The target is a bacterial TfoX N-terminal domain-containing protein.

Target sequence: MTSNELFESIAAKLLSDETITRKKMFGSTGLSIGGKIFARLVKGKLVVKLPRERVEALTLSGMGEPFDPGHGRLMKAWVAVTATAGDEWLTLAEAARDFVGSEPGR

Starting binder: HESLLARFKRFLSEQADRITVEDYKELLEVFFRARDVVRRIRREYAGELGEEVERELERLEDELQNVVDVLQFGLHYALEKEAAAEAEEAQ

Folding the sequences together gives this model.
Amino acid sequence: MTSNELFESIAAKLLSDETITRKKMFGSTGLSIGGKIFARLVKGKLVVKLPRERVEALTLSGMGEPFDPGHGRLMKAWVAVTATAGDEWLTLAEAARDFVGSEPGR
Amino acid sequence: HESLLARFKRFLSEQADRITVEDYKELLEVFFRARDVVRRIRREYAGELGEEVERELERLEDELQNVVDVLQFGLHYALEKEAAAEAEEAQ
């Protein structure tokens, strides 16, 4: 299963919740809850928003690294998870949905 | 009703091909500073502003952080497009 196919499978499962939307954004597919992005597929990696300590744990385990937008400042609450950790992608996307969905302001 | 910042985030996504690396960098400087100022005020005046005001500042900081996230994704996209164009010219 390609990373694209895996992401689409995850998106299909999550989109059963009508508060979740799927859109192409910045050249890649992304998922939002309540208008806030929580997951994107970028260059074959799952990029999700999680608490910083969770991003740090995933980095230390070798499953991912903080997302680097390319200007020298890492996005410390966003982790780019490798396709070799594909078995964890659904769980991580669900965690990101829940984390972003619980954020203040909505 | 959709907030002004939500409309701005949608604009950034829809017009991503027109917004330059330099535009994203300038917007990021502004929004990083605004977020950092709100964050500092929340820290310095913690427990002094009342529950409602503190809740509204928390919401504002979250909204500013979300704009920063969108801008950083936009910057990444713009940088990747420049790199691809340069690689094509080098062939």

Every structure and outcome described here comes from computation, and no affinity has been measured.

## Variant 1: positions 9 and 69

The binder receives K9->H and D69->L. K9 grazes target G35, while D69, on the binder's third helix, forms a salt bridge with target K49, hydrogen-bonds to W78 and rests against M75 and W78.

The pair is predicted to impair binding severely. H9 only brushes target M25, and L69 keeps just the contact with W78. Leaving the target's lysine without its acidic partner is the likely cost, though the two swaps are not separated.

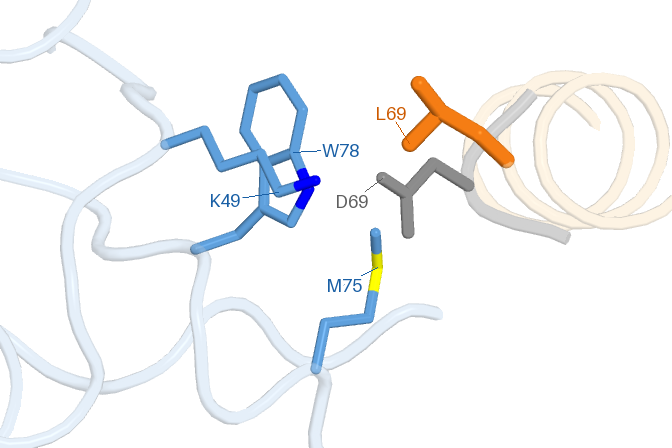
D69->L beside target K49, M75 and W78, with the old side chain gray, the new one orange and target residues blue. Only one of the repeated predictions is pictured each time, with dashes for its possible hydrogen bonds; only those that persist from model to model count as bonds in the text.

## Variant 2: positions 59 and 70

R59->Y and V70->A alter third-helix residues that lie against target G105 and F26, respectively.

This variant is predicted to destabilize the complex. Y59 finds no lasting partner, and A70 hardly reaches target F26. Binder S13 gains a backbone hydrogen bond to F26, apparently too little to offset the thinner packing.

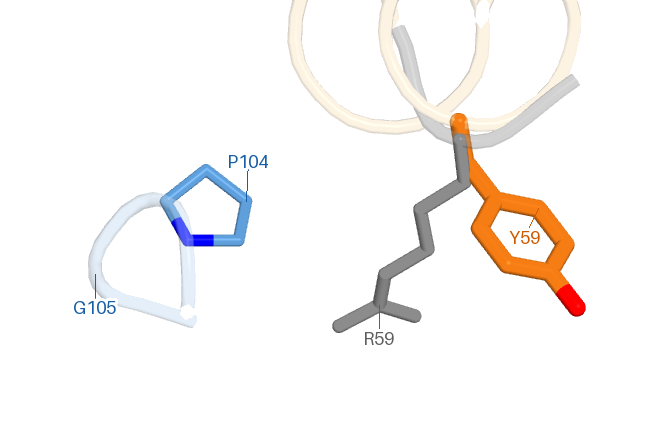
R59->Y near target P104 and G105.

## Variant 3: positions 75 and 80

L75->P replaces a leucine touching target H71, and E80->Y replaces the salt-bridge partner of target K43.

Binding is predicted to be greatly impaired, and the binder can no longer be placed reliably. Proline lacks the backbone NH needed for helical hydrogen bonding, so it may distort the third helix, while tyrosine cannot supply glutamate's charge.

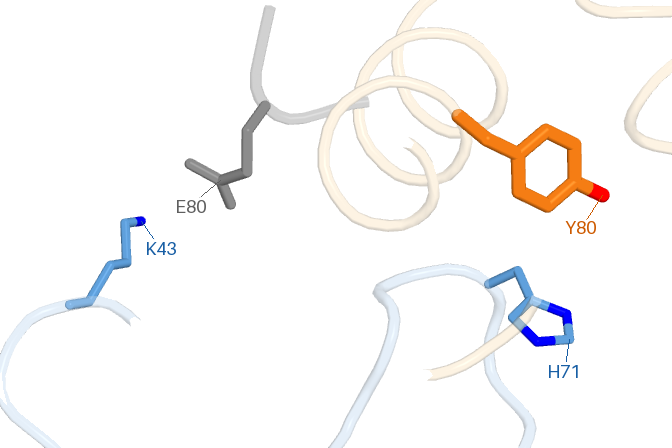
E80->Y near target K43 and H71, with the variant laid onto the baseline's pose.

## Variant 4: positions 66 and 76

The swaps are N66->K and H76->Y. In the baseline, binder N66 leans on target K36, and H76 on the target's loop residues F67 and P69.

The complex is predicted to be strongly destabilized, with no dependable binding geometry. A lysine facing target K36 could be repelled, and tyrosine may be too long for the histidine's site.

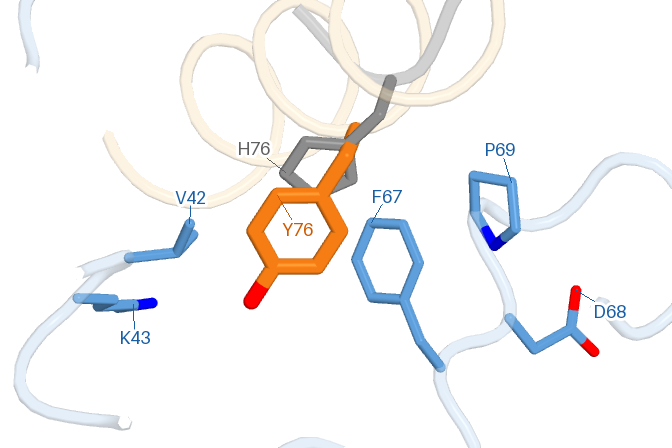
H76->Y with target V42, K43, F67, D68 and P69.

## Variant 5: positions 77 and 81

Y77->E removes a ring that covers target F26 and G27. It comes with K81->A, at a binder position with no lasting target contact.

Together they are predicted to impair binding sharply. E77 still touches target F26 and gains a salt bridge to R40, but loses G27. A81 stays off the interface. The new ion pair seems a poor substitute for tyrosine's cover of this loop.

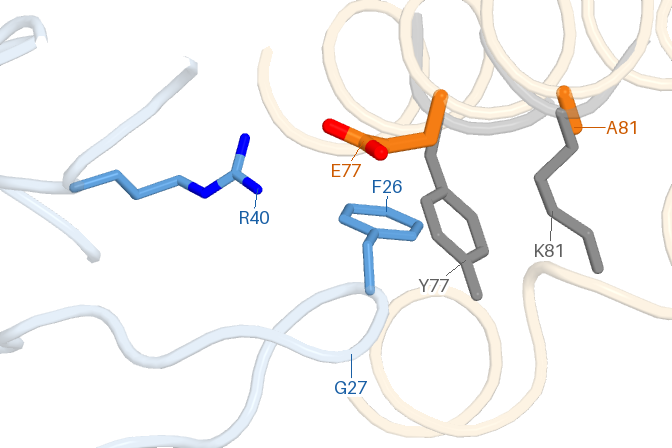
Y77->E and K81->A with target F26, G27 and R40.

## Variant 6: positions 66 and 76

N66->Q lengthens the amide beside target K36, and H76->F changes the ring against target F67 and P69.

The result is predicted to impair binding. Q66 retains target K36, and F76 adds V42 and K43 to the histidine's partners. These contacts do not explain the decline.

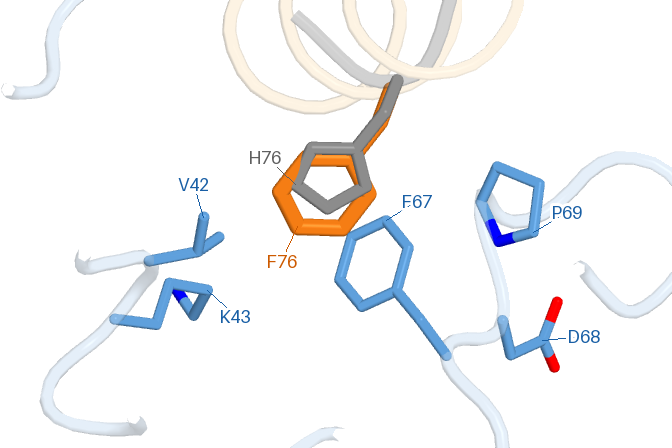
H76->F among target V42, K43, F67, D68 and P69.

## Variant 7: positions 74 and 77

G74->V and Y77->W both add bulk. Binder G74 just skims target F26, while Y77 spans F26 and G27.

A large destabilization of the complex is predicted. Both new side chains meet target F26, but W77 misses G27. Elsewhere, binder A16 loses target F26 and binder L79 loses target G70. Crowding around F26 may shift the helices out of place.

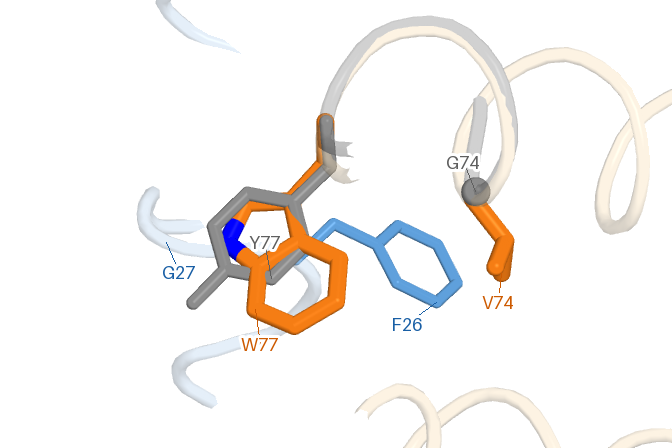
Y77->W and G74->V beside target F26 and G27.

## Variant 8: positions 32 and 73

F32->V shrinks a second-helix residue touching target R73. F73->T replaces the binder ring seated among target F26, R40, V47, F67, M75 and W78.

These swaps are predicted to impair binding drastically, leaving the binder's position uncertain. Threonine is probably too small and polar to fill that largely hydrophobic pocket, and losing the ring at position 32 may add to the damage.

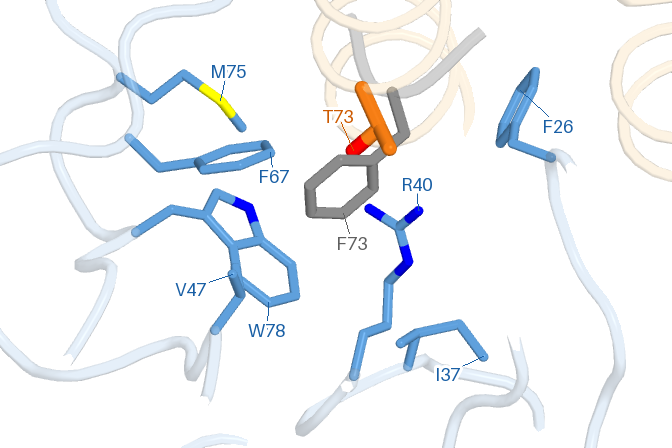
F73->T amid target F26, I37, R40, V47, F67, M75 and W78.

## Variant 9: positions 3 and 69

S3->D changes a binder loop residue away from the interface. D69->K reverses the charge that pairs with target K49 and hydrogen-bonds to W78.

The variant is predicted to destabilize the complex severely, and no trustworthy arrangement emerges. The likeliest cause is that binder K69 repels target K49 and cannot accept a hydrogen bond from W78.

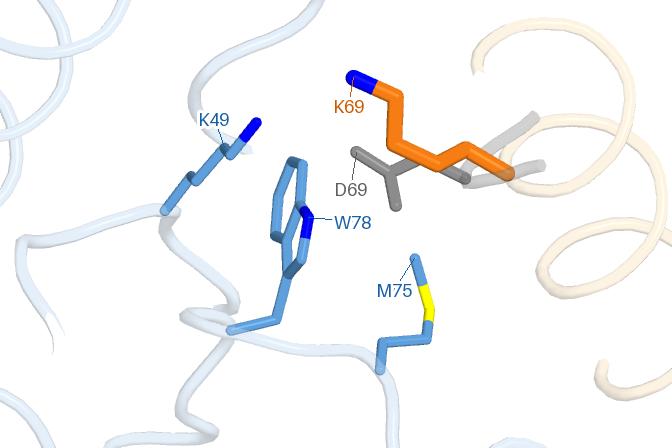
D69->K next to target K49, M75 and W78.

## Variant 10: positions 32 and 69

F32->H puts a more polar ring beside target R73, while D69->L again removes the acid serving target K49 and W78.

Binding is predicted to be heavily impaired, with no well-defined placement of the binder. Leucine at 69 has now fared badly with different companion swaps, which points to the missing carboxylate without clearing H32.

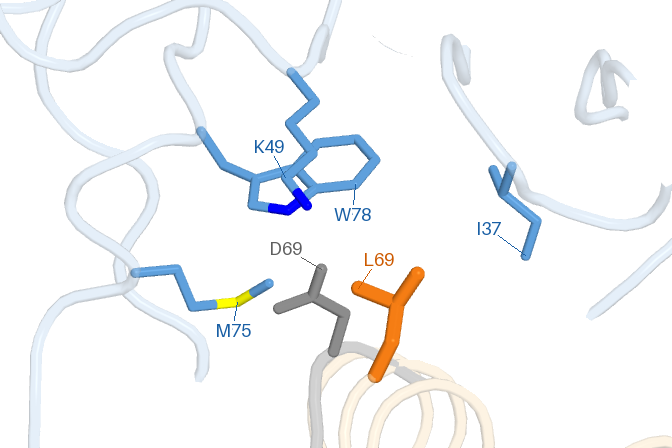
D69->L with target I37, K49, M75 and W78.

## Variant 11: positions 73 and 77

F73->M puts a flexible chain in place of the binder's pocket-filling ring. Y77->F removes the hydroxyl from the residue over target F26 and G27.

This combination is predicted to destabilize the complex greatly. F77 keeps the tyrosine's partners, whereas M73 gains target I37 but loses V47 and F67. Methionine probably fills the pocket less well, although the hydroxyl may matter too.

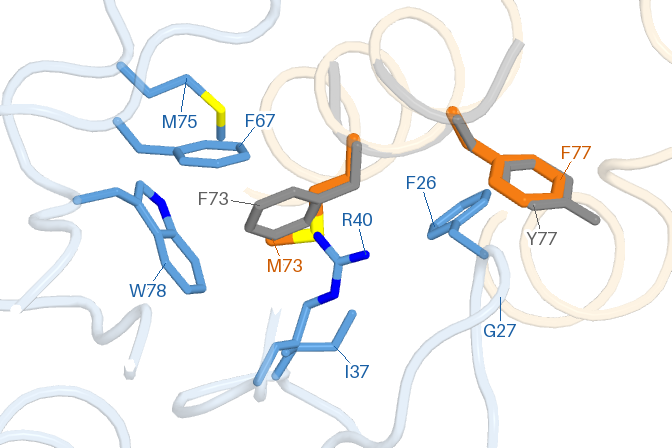
F73->M and Y77->F with target F26, G27, I37, R40, F67, M75 and W78.

## Variant 12: positions 59 and 69

R59->V shortens the residue against target G105. D69->E extends the acid bonded to target K49 and W78 by one methylene.

The pair is predicted to improve binding and becomes the baseline. E69 preserves the salt bridge and hydrogen bond, and now also lies along target K49. V59 touches both P104 and G105 of the target, and binder F32 reaches target H71. Closer packing with the charge pair intact plausibly explains the gain, but neither swap is tested alone.

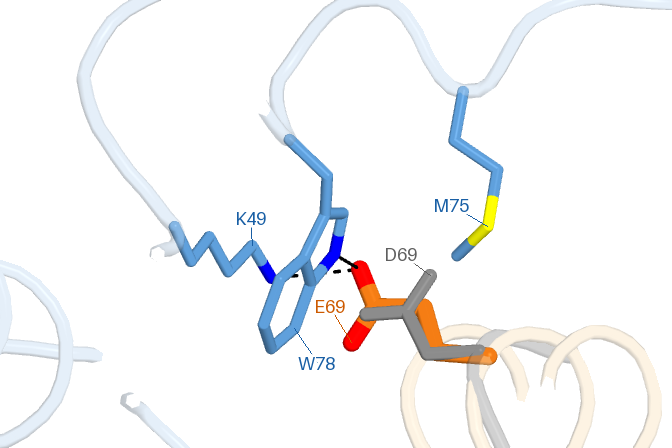
D69->E beside target K49, M75 and W78.

## Variant 13: positions 72 and 75

Q72->G removes a side chain that contacts target P69 and M75 and hydrogen-bonds to H71. L75->H replaces the binder leucine resting on that same histidine.

Relative to the new baseline, binding is predicted to be severely impaired. G72 scarcely reaches the target, H75 has no steady partner, and binder L79 loses target G70. The hold on this target loop appears to loosen, and glycine may also weaken the helix.

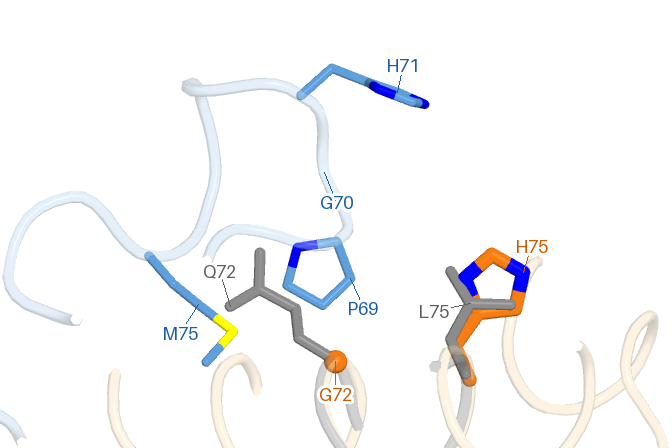
Q72->G and L75->H near target P69, G70, H71 and M75.

## Variant 14: positions 12 and 73

L12->D places an acid on the first helix, where leucine lightly touches target F26. F73->M again replaces the ring in the target's hydrophobic pocket.

The complex is predicted to be much less stable. D12 meets target K24 and M25, while M73 again misses V47 and F67 and this time M75. The repeated loss supports a need for the ring, though a charge near target F26 could also hurt.

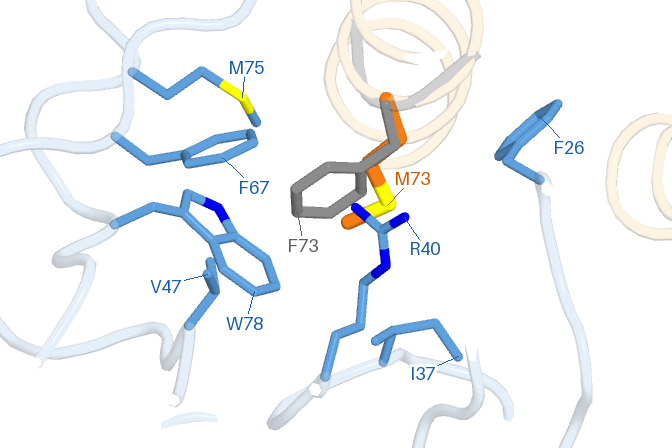
F73->M among target F26, I37, R40, V47, F67, M75 and W78.

## Variant 15: positions 24 and 74

Y24->K and G74->A change binder residues that each make only glancing contact with target F26.

They are predicted to impair binding. K24 is out of steady contact and A74 presses on target F26, while binder A16 loses F26, as it did with valine at 74. Even a methyl group may crowd this spot, though the lost tyrosine could contribute.

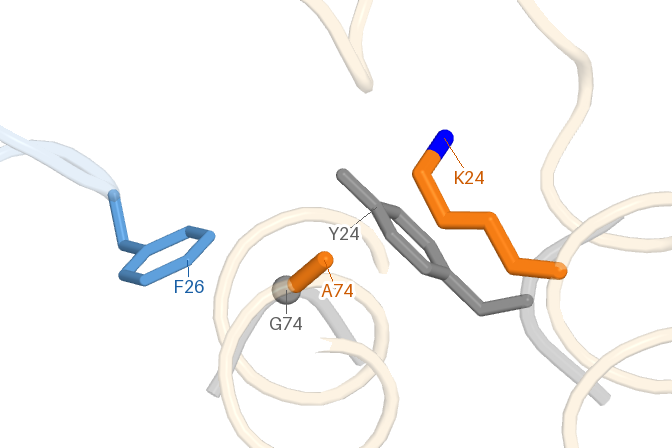
G74->A and Y24->K around target F26.

## Variant 16: positions 12 and 72

L12->M alters a marginal contact with target F26. Q72->W replaces the amide that bonds to target H71 and lies against P69 and M75.

This variant is predicted to destabilize the complex substantially. M12 remains marginal. W72 touches target P69, L74 and M75 but lacks the bond to H71. Glycine lacked it too, suggesting that glutamine's polar fit matters more than bulk.

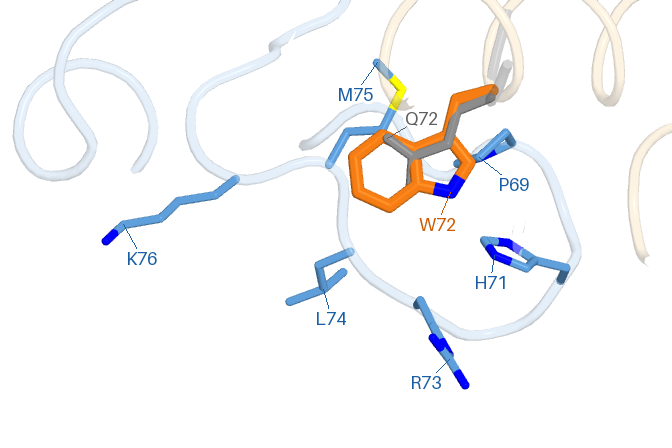
Q72->W with target P69, H71, R73, L74, M75 and K76.

## Variant 17: positions 12 and 62

L12->V shortens the leucine at the edge of target F26. D62->S removes an acid that pairs with target K36 and touches P104, but also sits near the like-charged E103.

The swaps are predicted to stabilize the complex, and both carry into the baseline. V12 settles against target F26, S62 hydrogen-bonds to the backbone of target P104, and binder N66 gains a hydrogen bond to target E103. Relieved repulsion may outweigh the lost salt bridge, with valine's fit possibly helping.

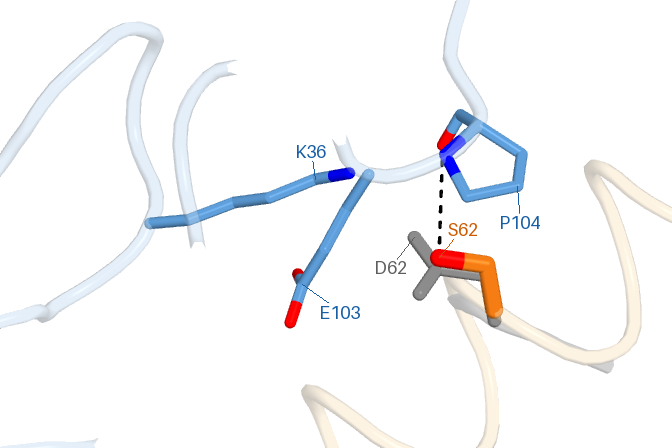
D62->S near target K36, E103 and P104.

## Variant 18: positions 12 and 16

V12->A and A16->K change first-helix residues that both rest on target F26.

Binding is predicted to be impaired. Both replacements still touch F26, but binder S13 loses it, binder Y77 loses target G27, and the bond from binder N66 to target E103 disappears. The altered side-chain sizes may disturb how the binder sits around F26.

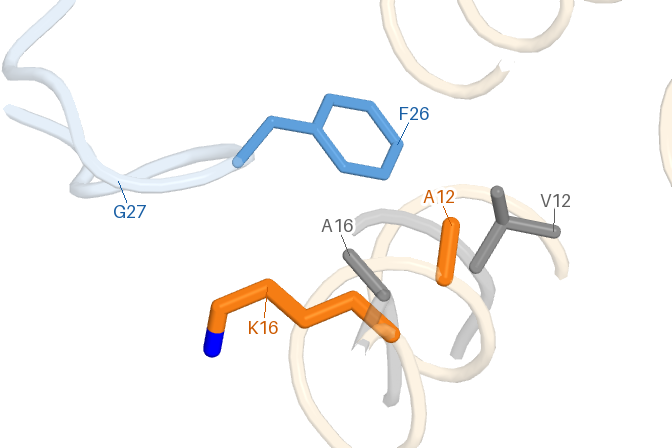
A16->K and V12->A beside target F26 and G27.

## Variant 19: positions 13 and 28

S13->F enlarges a residue touching target M25 and F26. L28->Y changes a second-helix residue with no steady target contact.

This pair is predicted to improve binding and is kept. F13 contacts target M25, F26 and I37, while Y28 lies against target H71 and R73 and hydrogen-bonds to R73. Binder F73 also reaches target I37, and binder K9 bonds to the backbone of target G35. Both rings seem to extend the interface at its edges, so the credit cannot be divided.

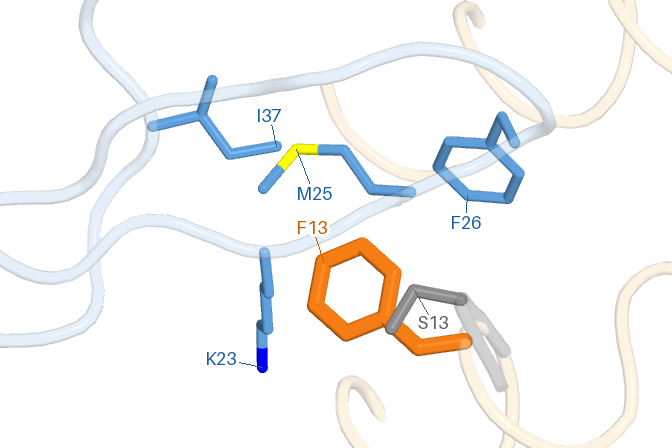
S13->F with target K23, M25, F26 and I37.

## What the predictions favor

Variant 19 is the best design overall and is predicted to bind far better than the start. It carries L12->V, S13->F, L28->Y, R59->V, D62->S and D69->E.

Final binder: HESLLARFKRFVFEQADRITVEDYKELYEVFFRARDVVRRIRREYAGELGEEVERELEVLESELQNVVEVLQFGLHYALEKEAAAEAEEAQ

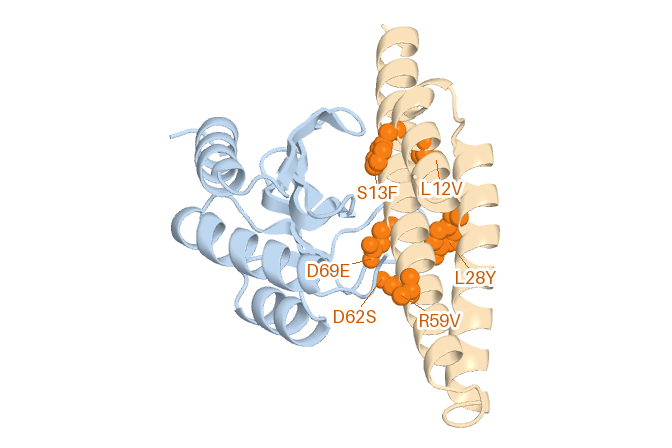
The whole final complex, with the target pale blue, the binder pale orange and side chains that differ from the start as orange spheres.

Every swap came in a pair, so preferences at single positions are inferences. The binder's third helix carries most of the interface. The predictions favor phenylalanine at 73 in the pocket lined by target V47, F67, M75 and W78, and an acid at 69, glutamate in the best design, for target K49 and W78. Around target F26, they favor binder V12, F13, A16, V70 and Y77, with glycine at 74 leaving room.

The target loop from F67 to R73 suits binder Q72, L75 and H76, supported by aromatics at 28 and 32. Compact, uncharged binder V59 and S62, together with N66, suit the target's E103 to G105 stretch. In the final model, binder E63 pairs with target K36 and binder E80 with target K43.

The predictions argue against leucine or lysine at binder position 69, lysine at 66, nonaromatic residues at 73, added bulk at 74, and proline or new glycine in the third helix. Extra contacts at 76 or 77 are not enough to justify replacing the histidine or tyrosine.